# A minibinder against a DNA primase/polymerase domain

The starting design was a three-helix minibinder of 67 residues. It sat against a largely helical face of its target, a DNA primase/polymerase bifunctional N-terminal domain-containing protein from Actinomycetota. All structures and binding outcomes here were computed, not measured.

Target sequence: MGDGVAARMGAAALAYARRGIPVFPCEPGGKRPLTRSGFWEATEDARVVRAWWRRWPEANVGVPTGKRSGLLVLDVDPDDGGAEALAELERTKDALPATTRARTGGGGVHVYFRYPESAGDGEEEVRNSASWVGPGLDVRGEGGYVLVPPSRTELSYEWAENAPLALAPDWLLALMRSRRPGWGEETLF

Starting binder sequence: MSVDEKYLDVLDEVFEKLGGKRIPGFHPKAMSKALDEIYDKFKAAEDEEEGKREASRLLEEVFKSLD

The two are predicted to dock like this:
């Protein structure tokens, strides 16, 4: 770890918080929250954020997904075939729009979208799930969280694309909201 | 207080002065690079006021480029 690692973590956490993204500290090198109530303690309060990173200078930076942050993340795990599964979905449905992306500490990709707002039509929230959309394709939504750059596990999380944050396409939201896993009613496989 | 602890306080003061407006989405690569550059400038500054001026300048440039 190079000089200034602690300065990078705290500065990033503060920048997220000051831009309206609630954060919470996670164990250095890992994903486990350091806060007693986990991601529920995430906050935009700069005083709290400074206190946390003063106490744990090397803590990773966690962000709850869902309504609290306004973020929805498709977590693409290459070791479980996530890249192939996503490529097949894009071929059979439609390409994902340009949007914010990060490389993960595990060598995968996080694809960021705006968390959908209720349209007053009774649409269900997009909940956290594992491999529901397809193999190696996890959803980080309501009830979930992600680590954000410059957090580090095996590798560093890094912003991979500078595109503005987009809405997820309707076909992807439909898959994320489906009542059954993708192997039942979808032809993902 | 260590240099790193003072840096976070100074950085937060600069964000406060710039009006820290919430934006949809994340801080992209440009923000991450800017934060590293600001840290380097702060470490090299002759005094705290010079460090604050450089941080303000760099953040203002980044915020405008993100709009």

Binder helix 1 laid Tyr7, Leu8, Leu11 and Phe15 over a nonpolar strip formed by target Ala7, Gly10, Ala11, Leu14 and Ala15. Alongside it, binder Asp9, Asp12 and Glu16 made salt bridges with a basic patch at target Arg18 and Arg50.

In the binder's following loop, Arg22 paired with target Glu44, Ile23 rested on target Arg19, and Phe26 settled among target Leu71, Thr100 and Trp159. From binder helix 2, Lys29 lay against target Trp159 and Ala160, Asp36 paired with target Arg8, and Tyr39 covered target Gly4 and Ala7.

## Helix 2 and the loop before it

All told, the Leu35Ile variant was predicted to bind more weakly than the starting design, which served as the first baseline. Leu35, on binder helix 2, had only grazed target Ala11, Ala12 and Ala15. Isoleucine pressed more closely on Ala11 and Ala15, but binder Phe15 lost its contact with target Leu14. Branching nearer the backbone may have shifted how the neighbouring helix was seated. Leucine was kept.

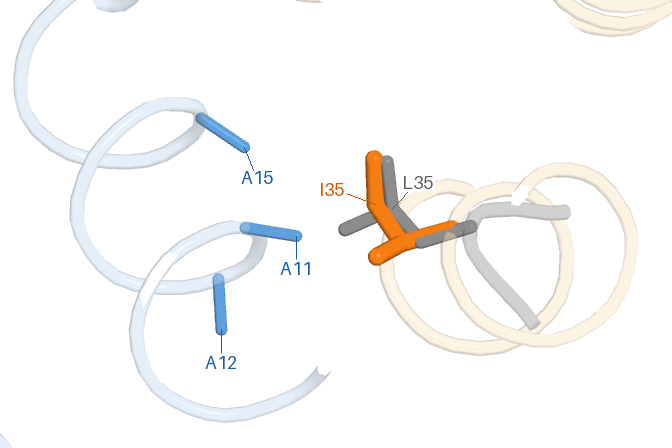
Leu35Ile beside target Ala11, Ala12 and Ala15, with the old side chain in gray, the new one in orange and target residues in blue. Dashes in these pictures mark polar contacts in a single prediction; a bond that most other predictions lack is treated as absent in the text.

The variant with Ile23Gln and Lys29Thr was expected to bind about on par with the baseline. In the binder loop, glutamine only brushed target Arg19, where isoleucine had packed. On helix 2, the shorter threonine traded lysine's contact with target Trp159 and Ala160 for a light touch on Trp159 and Glu161. The contacts thinned at no evident cost, suggesting that neither original side chain was essential. The baseline stayed as it was.

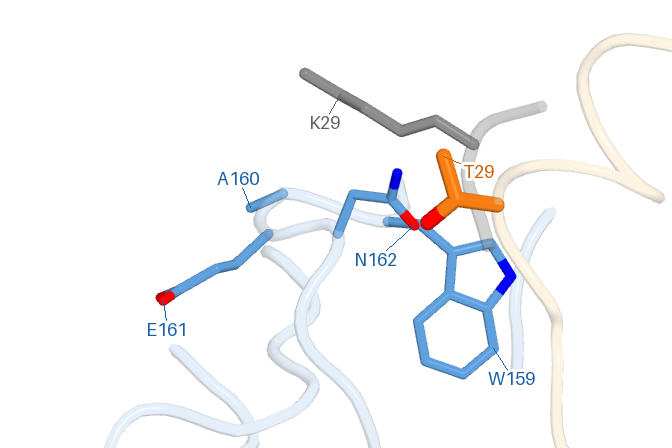
Lys29Thr with target Trp159, Ala160, Glu161 and Asn162.

## Across the binding face

Following Leu8Asp, Lys21Gln, Asp36Tyr and Tyr39Phe, predicted affinity fell far below the baseline. The variant could not be placed reliably on the target, so only the old contacts offered clues. Binder Leu8 had covered target Gly10 and Ala11, a poor setting for a carboxylate, and tyrosine could not reproduce Asp36's salt bridge to target Arg8. Binder Lys21 had been peripheral, while Tyr39 lost just its hydroxyl. The first two changes looked the likelier causes, but none was isolated and all were dropped.

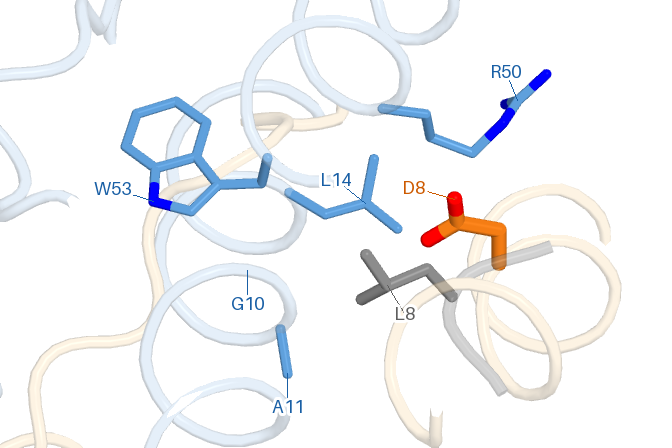
Leu8Asp, with the variant overlaid on the baseline's pose, near target Gly10, Ala11, Leu14, Arg50 and Trp53.

In the variant with Leu8Ala, His27Arg, Pro28Ala and Lys43Arg, the modelled association with the target was far weaker than in the baseline. No dependable binding arrangement emerged. Alanine removed most of the nonpolar bulk that Leu8 had set against the target strip. Binder His27, Pro28 and Lys43 had only skimmed target Arg19, Trp159 and Asp3, respectively, although losing the proline might also have loosened the start of helix 2. The effects could not be separated, and the set was discarded.

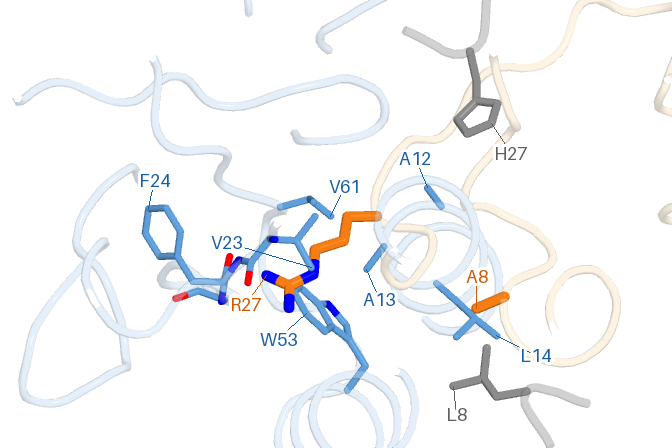
His27Arg and Leu8Ala, superimposed on the baseline's pose, with target Ala12, Ala13, Leu14, Val23, Phe24, Pro25, Trp53 and Val61.

With Tyr7Lys, Arg22Ile, Phe26His and Pro28Trp engineered in, the binder became a far looser partner in the prediction. Its position on the target was again uncertain. The mutations put a charge where Tyr7 had covered target alanines, removed the partner of target Glu44, and replaced the well-nested Phe26 with a smaller, more polar ring. They also added considerable bulk near target Trp159. Any of these could have contributed, and none was carried forward.

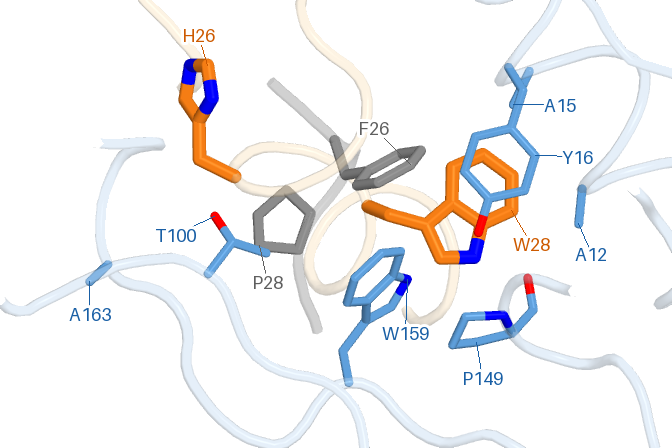
Phe26His and Pro28Trp, overlaid on the baseline's pose, with target Ala12, Ala15, Tyr16, Thr100, Pro149, Trp159 and Ala163.

## The loop at target Arg19

Ile23Asp was examined next, and predicted binding improved. Isoleucine had simply leaned on target Arg19, whereas aspartate formed a salt bridge with it. Binder Leu8 also gained contact with target Arg50. Neutral glutamine here had brought no gain when paired with Lys29Thr, so the negative charge, rather than polarity alone, seemed to matter. This variant became the baseline.

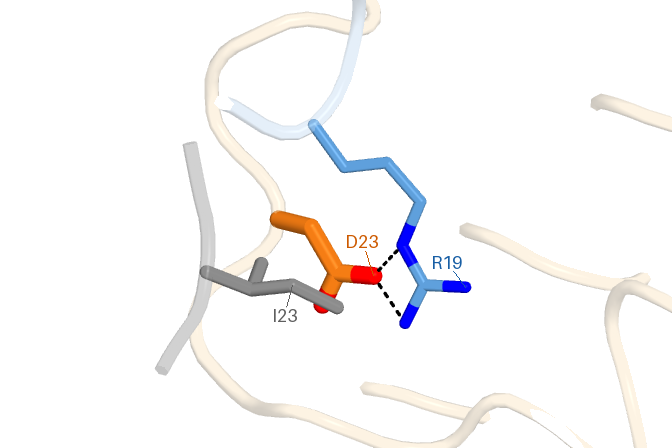
Ile23Asp beside target Arg19.

## Helix 1 and the nonpolar strip

Taken together, Leu8Lys and Glu16Ile gave a variant predicted to bind far more weakly than the new baseline. It had no trustworthy docked structure. Binder Leu8 had lain against target Gly10, Ala11 and Arg50, so lysine would bring a positive charge to a nonpolar patch beside an arginine. Isoleucine, meanwhile, could not keep Glu16's salt bridge to target Arg18. Both were plausible causes, and neither mutation was kept.

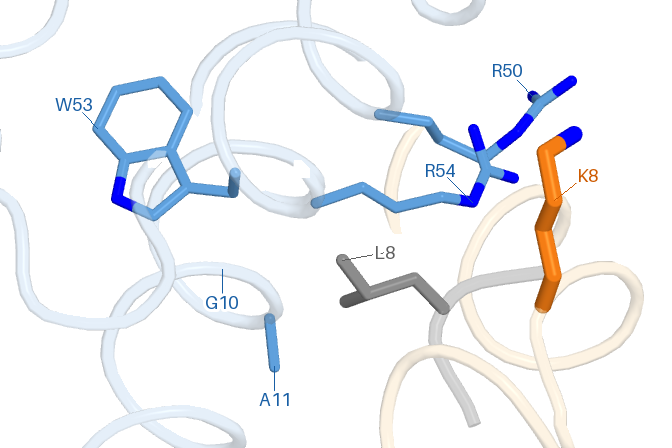
Leu8Lys, superimposed on the baseline's pose, with target Gly10, Ala11, Arg50, Trp53 and Arg54.

The Asp4Leu variant was expected to show weaker binding than the baseline. Near the start of binder helix 1, aspartate had hardly met target Asp3 and Ala7. Leucine reached target Ala6, Ala7 and Pro57, but binder Leu8 came away from target Ala11. New packing at the end of the helix may have come at the expense of the fit further along. Asp4 stayed.

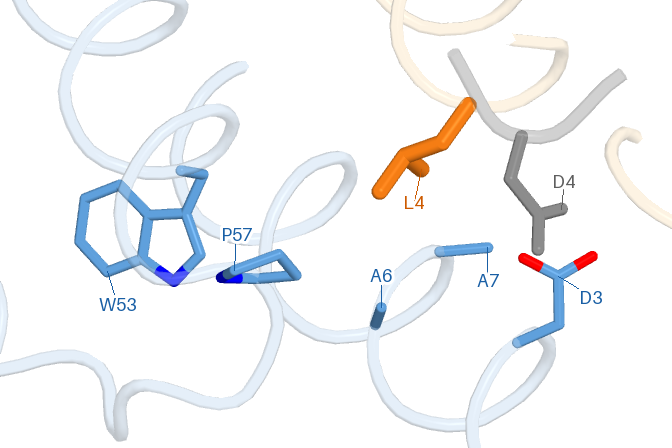
Asp4Leu with target Asp3, Ala6, Ala7, Trp53 and Pro57.

Computed affinity decreased relative to the baseline after Leu11Phe and Lys21Gln. Phenylalanine met the same target residues as leucine, Ala11 and Leu14, while glutamine gave up the loop lysine's faint contact with target Arg18 and Arg19. Binder Leu8 moved from target Ala11 to Leu14, and binder Glu16 and Leu35 gained packing against target Arg18 and Ala12, respectively. The larger ring may have reseated the helix, but the contacts did not clearly explain the loss. The pair was set aside.

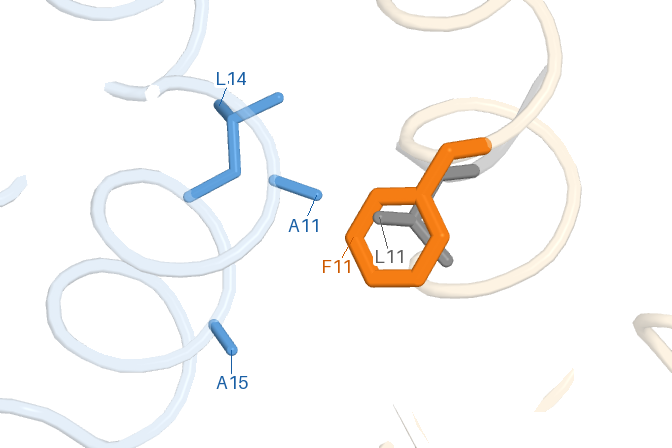
Leu11Phe against target Ala11, Leu14 and Ala15.

In the variant with Leu11Val and Pro28Ile, the predicted hold on the target was weaker than in the baseline. Valine, apparently too short, no longer reached target Ala11 and Leu14. Binder Pro28, which in this baseline sat against target Thr100 and Trp159, gave way to an isoleucine that met target Tyr16 and Trp159 and made a backbone hydrogen bond to Asn162. Binder Asp4 also gained contact with target Ala7. The gap at position 11 was a plausible cause, though not isolated, and neither mutation was retained.

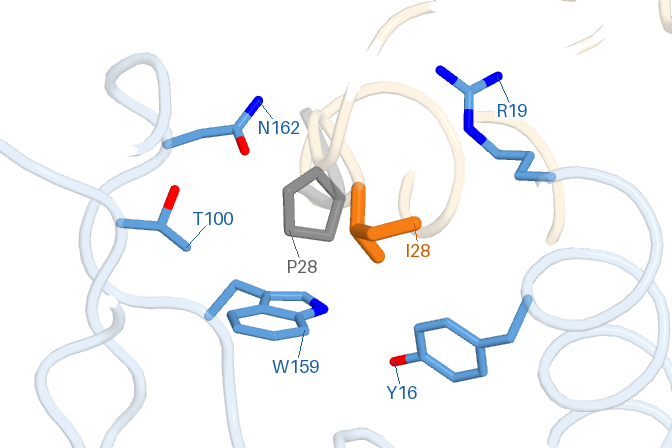
Pro28Ile with target Tyr16, Arg19, Thr100, Trp159 and Asn162.

Once Tyr7Phe and Arg22Lys were introduced, the binder was modelled as a tighter partner than the baseline. Without its hydroxyl, the ring at position 7 shifted from target Ala7 to Ala11, a nonpolar surface suited to phenylalanine. Binder Arg22 had already lost its salt bridge in the baseline, and lysine likewise found no lasting contact. Binder Asp4, Leu35 and Tyr39 gained packing against target Ala7, Ala15 and Arg8, respectively. Both helices seemed better seated, though neither mutation could be credited alone. Both entered the baseline.

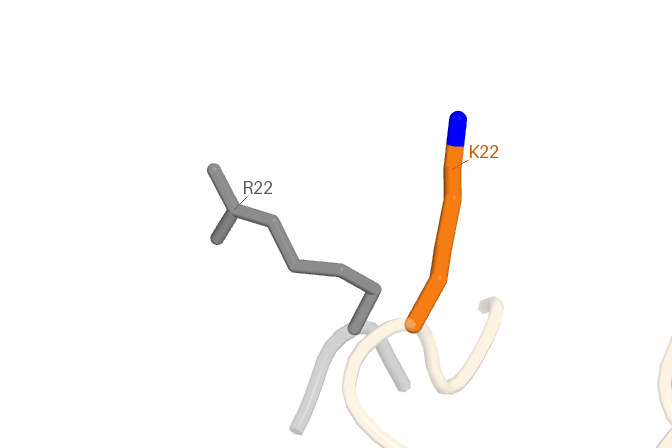
Arg22Lys, with no target residue near enough to be drawn.

## The start of helix 2

The next mutation was Lys29Glu, and predicted binding held about level with the baseline. Both side chains lay against target Trp159 and Asn162, and both residues hydrogen bonded to Asn162. Elsewhere, binder Phe63 gained contact with target Arg19, while binder Lys43 lost a salt bridge to target Asp3. Together with the earlier threonine, this reversal suggested that charge mattered little at position 29. Lysine was retained.

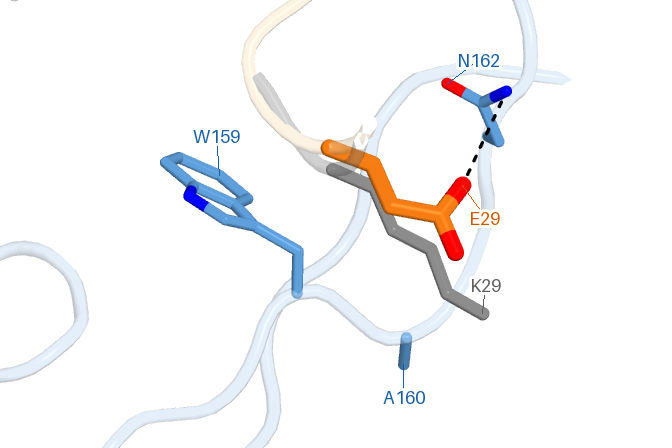
Lys29Glu beside target Trp159, Ala160 and Asn162.

## Helix 3 and the neighbouring loop

Overall, the Leu66Ile variant was computed to bind more strongly than the baseline. Leu66, at the end of binder helix 3, had made no consistent contact, and isoleucine only grazed target Arg19. However, binder Phe63 now packed against that arginine and the terminal Asp67 formed a salt bridge with it. The benefit was probably indirect, and the salt bridge was the likelier source, since the Phe63 contact had also appeared with Lys29Glu without a net gain. Ile66 joined the baseline.

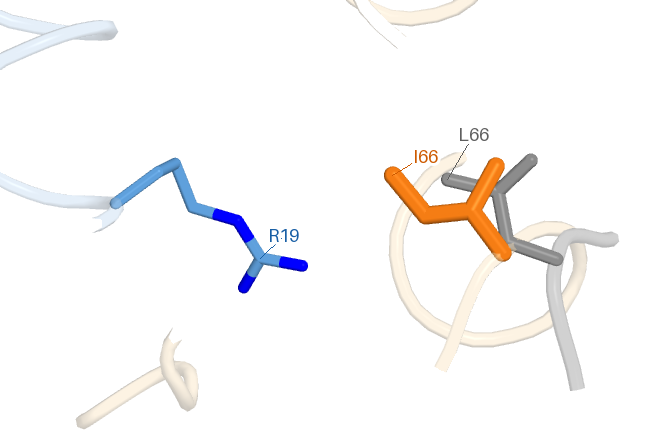
Leu66Ile near target Arg19.

The variant combining Gly20Ala, Gly25Asn, Ala30Glu and Phe63Leu was expected to bind more strongly than the baseline. In the binder loop, Ala20 added a light touch on target Arg18 to glycine's on Arg19, and Asn25 newly brushed Arg19. On helix 2, Glu30 hydrogen bonded to target Asn162, which alanine had scarcely reached. On helix 3, Leu63 preserved the packing against target Arg19. The new hydrogen bond may have helped, as may a stiffer loop with fewer glycines, but their shares were unresolved. All four mutations were carried forward.

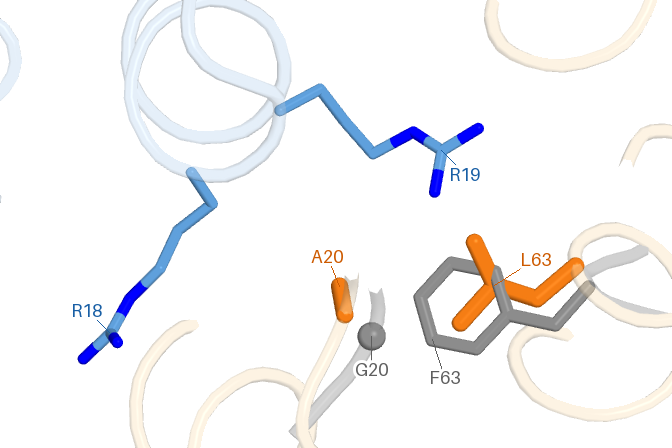
Phe63Leu and Gly20Ala with target Arg18 and Arg19.

## The first turns of helices 1 and 2

After Asp4Tyr and Pro28Ala, predicted affinity dropped below the baseline. Asp4 had rested on target Ala7 alone, whereas tyrosine spread over target Ala6, Ala7, Trp53 and Pro57 and hydrogen bonded to the Trp53 backbone. Ala28 kept proline's contact with target Trp159 but lost Thr100. Binder Phe26 gained target Tyr16, yet binder Leu8 and Tyr39 parted from target Arg50 and Arg8, respectively. As with Asp4Leu, bulk at position 4 may have disturbed Leu8, though losing the proline could also have mattered. The baseline was unchanged.

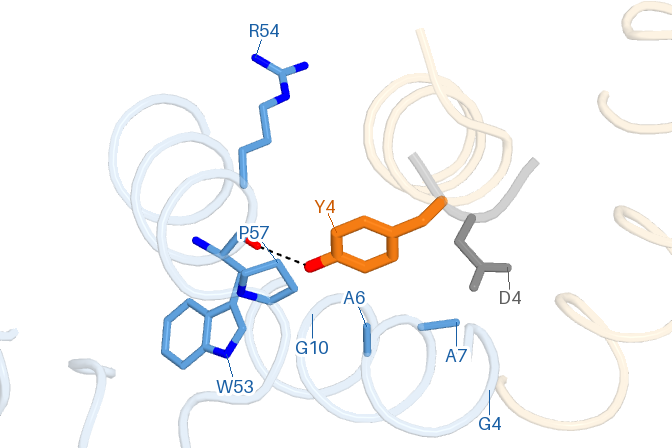
Asp4Tyr with target Gly4, Ala6, Ala7, Gly10, Trp53, Arg54 and Pro57.

## The whole interface

The best design overall carried Tyr7Phe, Gly20Ala, Arg22Lys, Ile23Asp, Gly25Asn, Ala30Glu, Phe63Leu and Leu66Ile. It was predicted to bind far better than the starting design, and its interface was modelled with confidence.

Final binder sequence: MSVDEKFLDVLDEVFEKLGAKKDPNFHPKEMSKALDEIYDKFKAAEDEEEGKREASRLLEEVLKSID

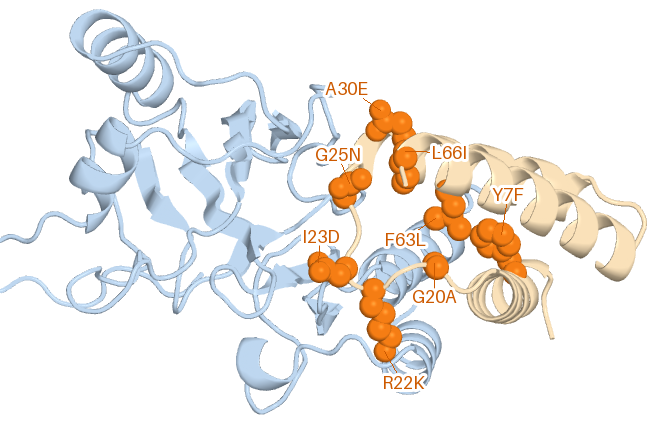
The final complex, with the target in pale blue, the binder in pale orange and the side chains that differ from the start as orange spheres.

The predictions favored a binder that covered the target's alanine-rich strip with closely fitted nonpolar side chains: Phe7, Leu8, Leu11 and Phe15 on helix 1, supported by Met31, Leu35 and Tyr39 on helix 2. Binder Phe26 and Pro28 supplied a second hydrophobic patch around target Thr100 and Trp159, with Glu30 hydrogen bonding to target Asn162 nearby.

Around these patches, the predictions favored acidic residues facing the target's arginines. Binder Asp9, Asp12 and Glu16 served the cluster of target Arg18, Arg50 and Arg54, binder Asp36 and Asp40 met target Arg8, and binder Asp23 and Asp67 met target Arg19. Of these, Asp23 had the most direct support, having been introduced alone. Binder position 29 tolerated either charge.

The predictions disfavored bulky side chains at binder position 4, despite their added contacts, and isoleucine at 35. Variants with a charged or small residue at position 8, a larger or smaller one at 11, or a replacement for Pro28 also fared worse, although each carried other mutations too. On the whole, they favored keeping the nonpolar centre seated and pairing the arginines around its rim.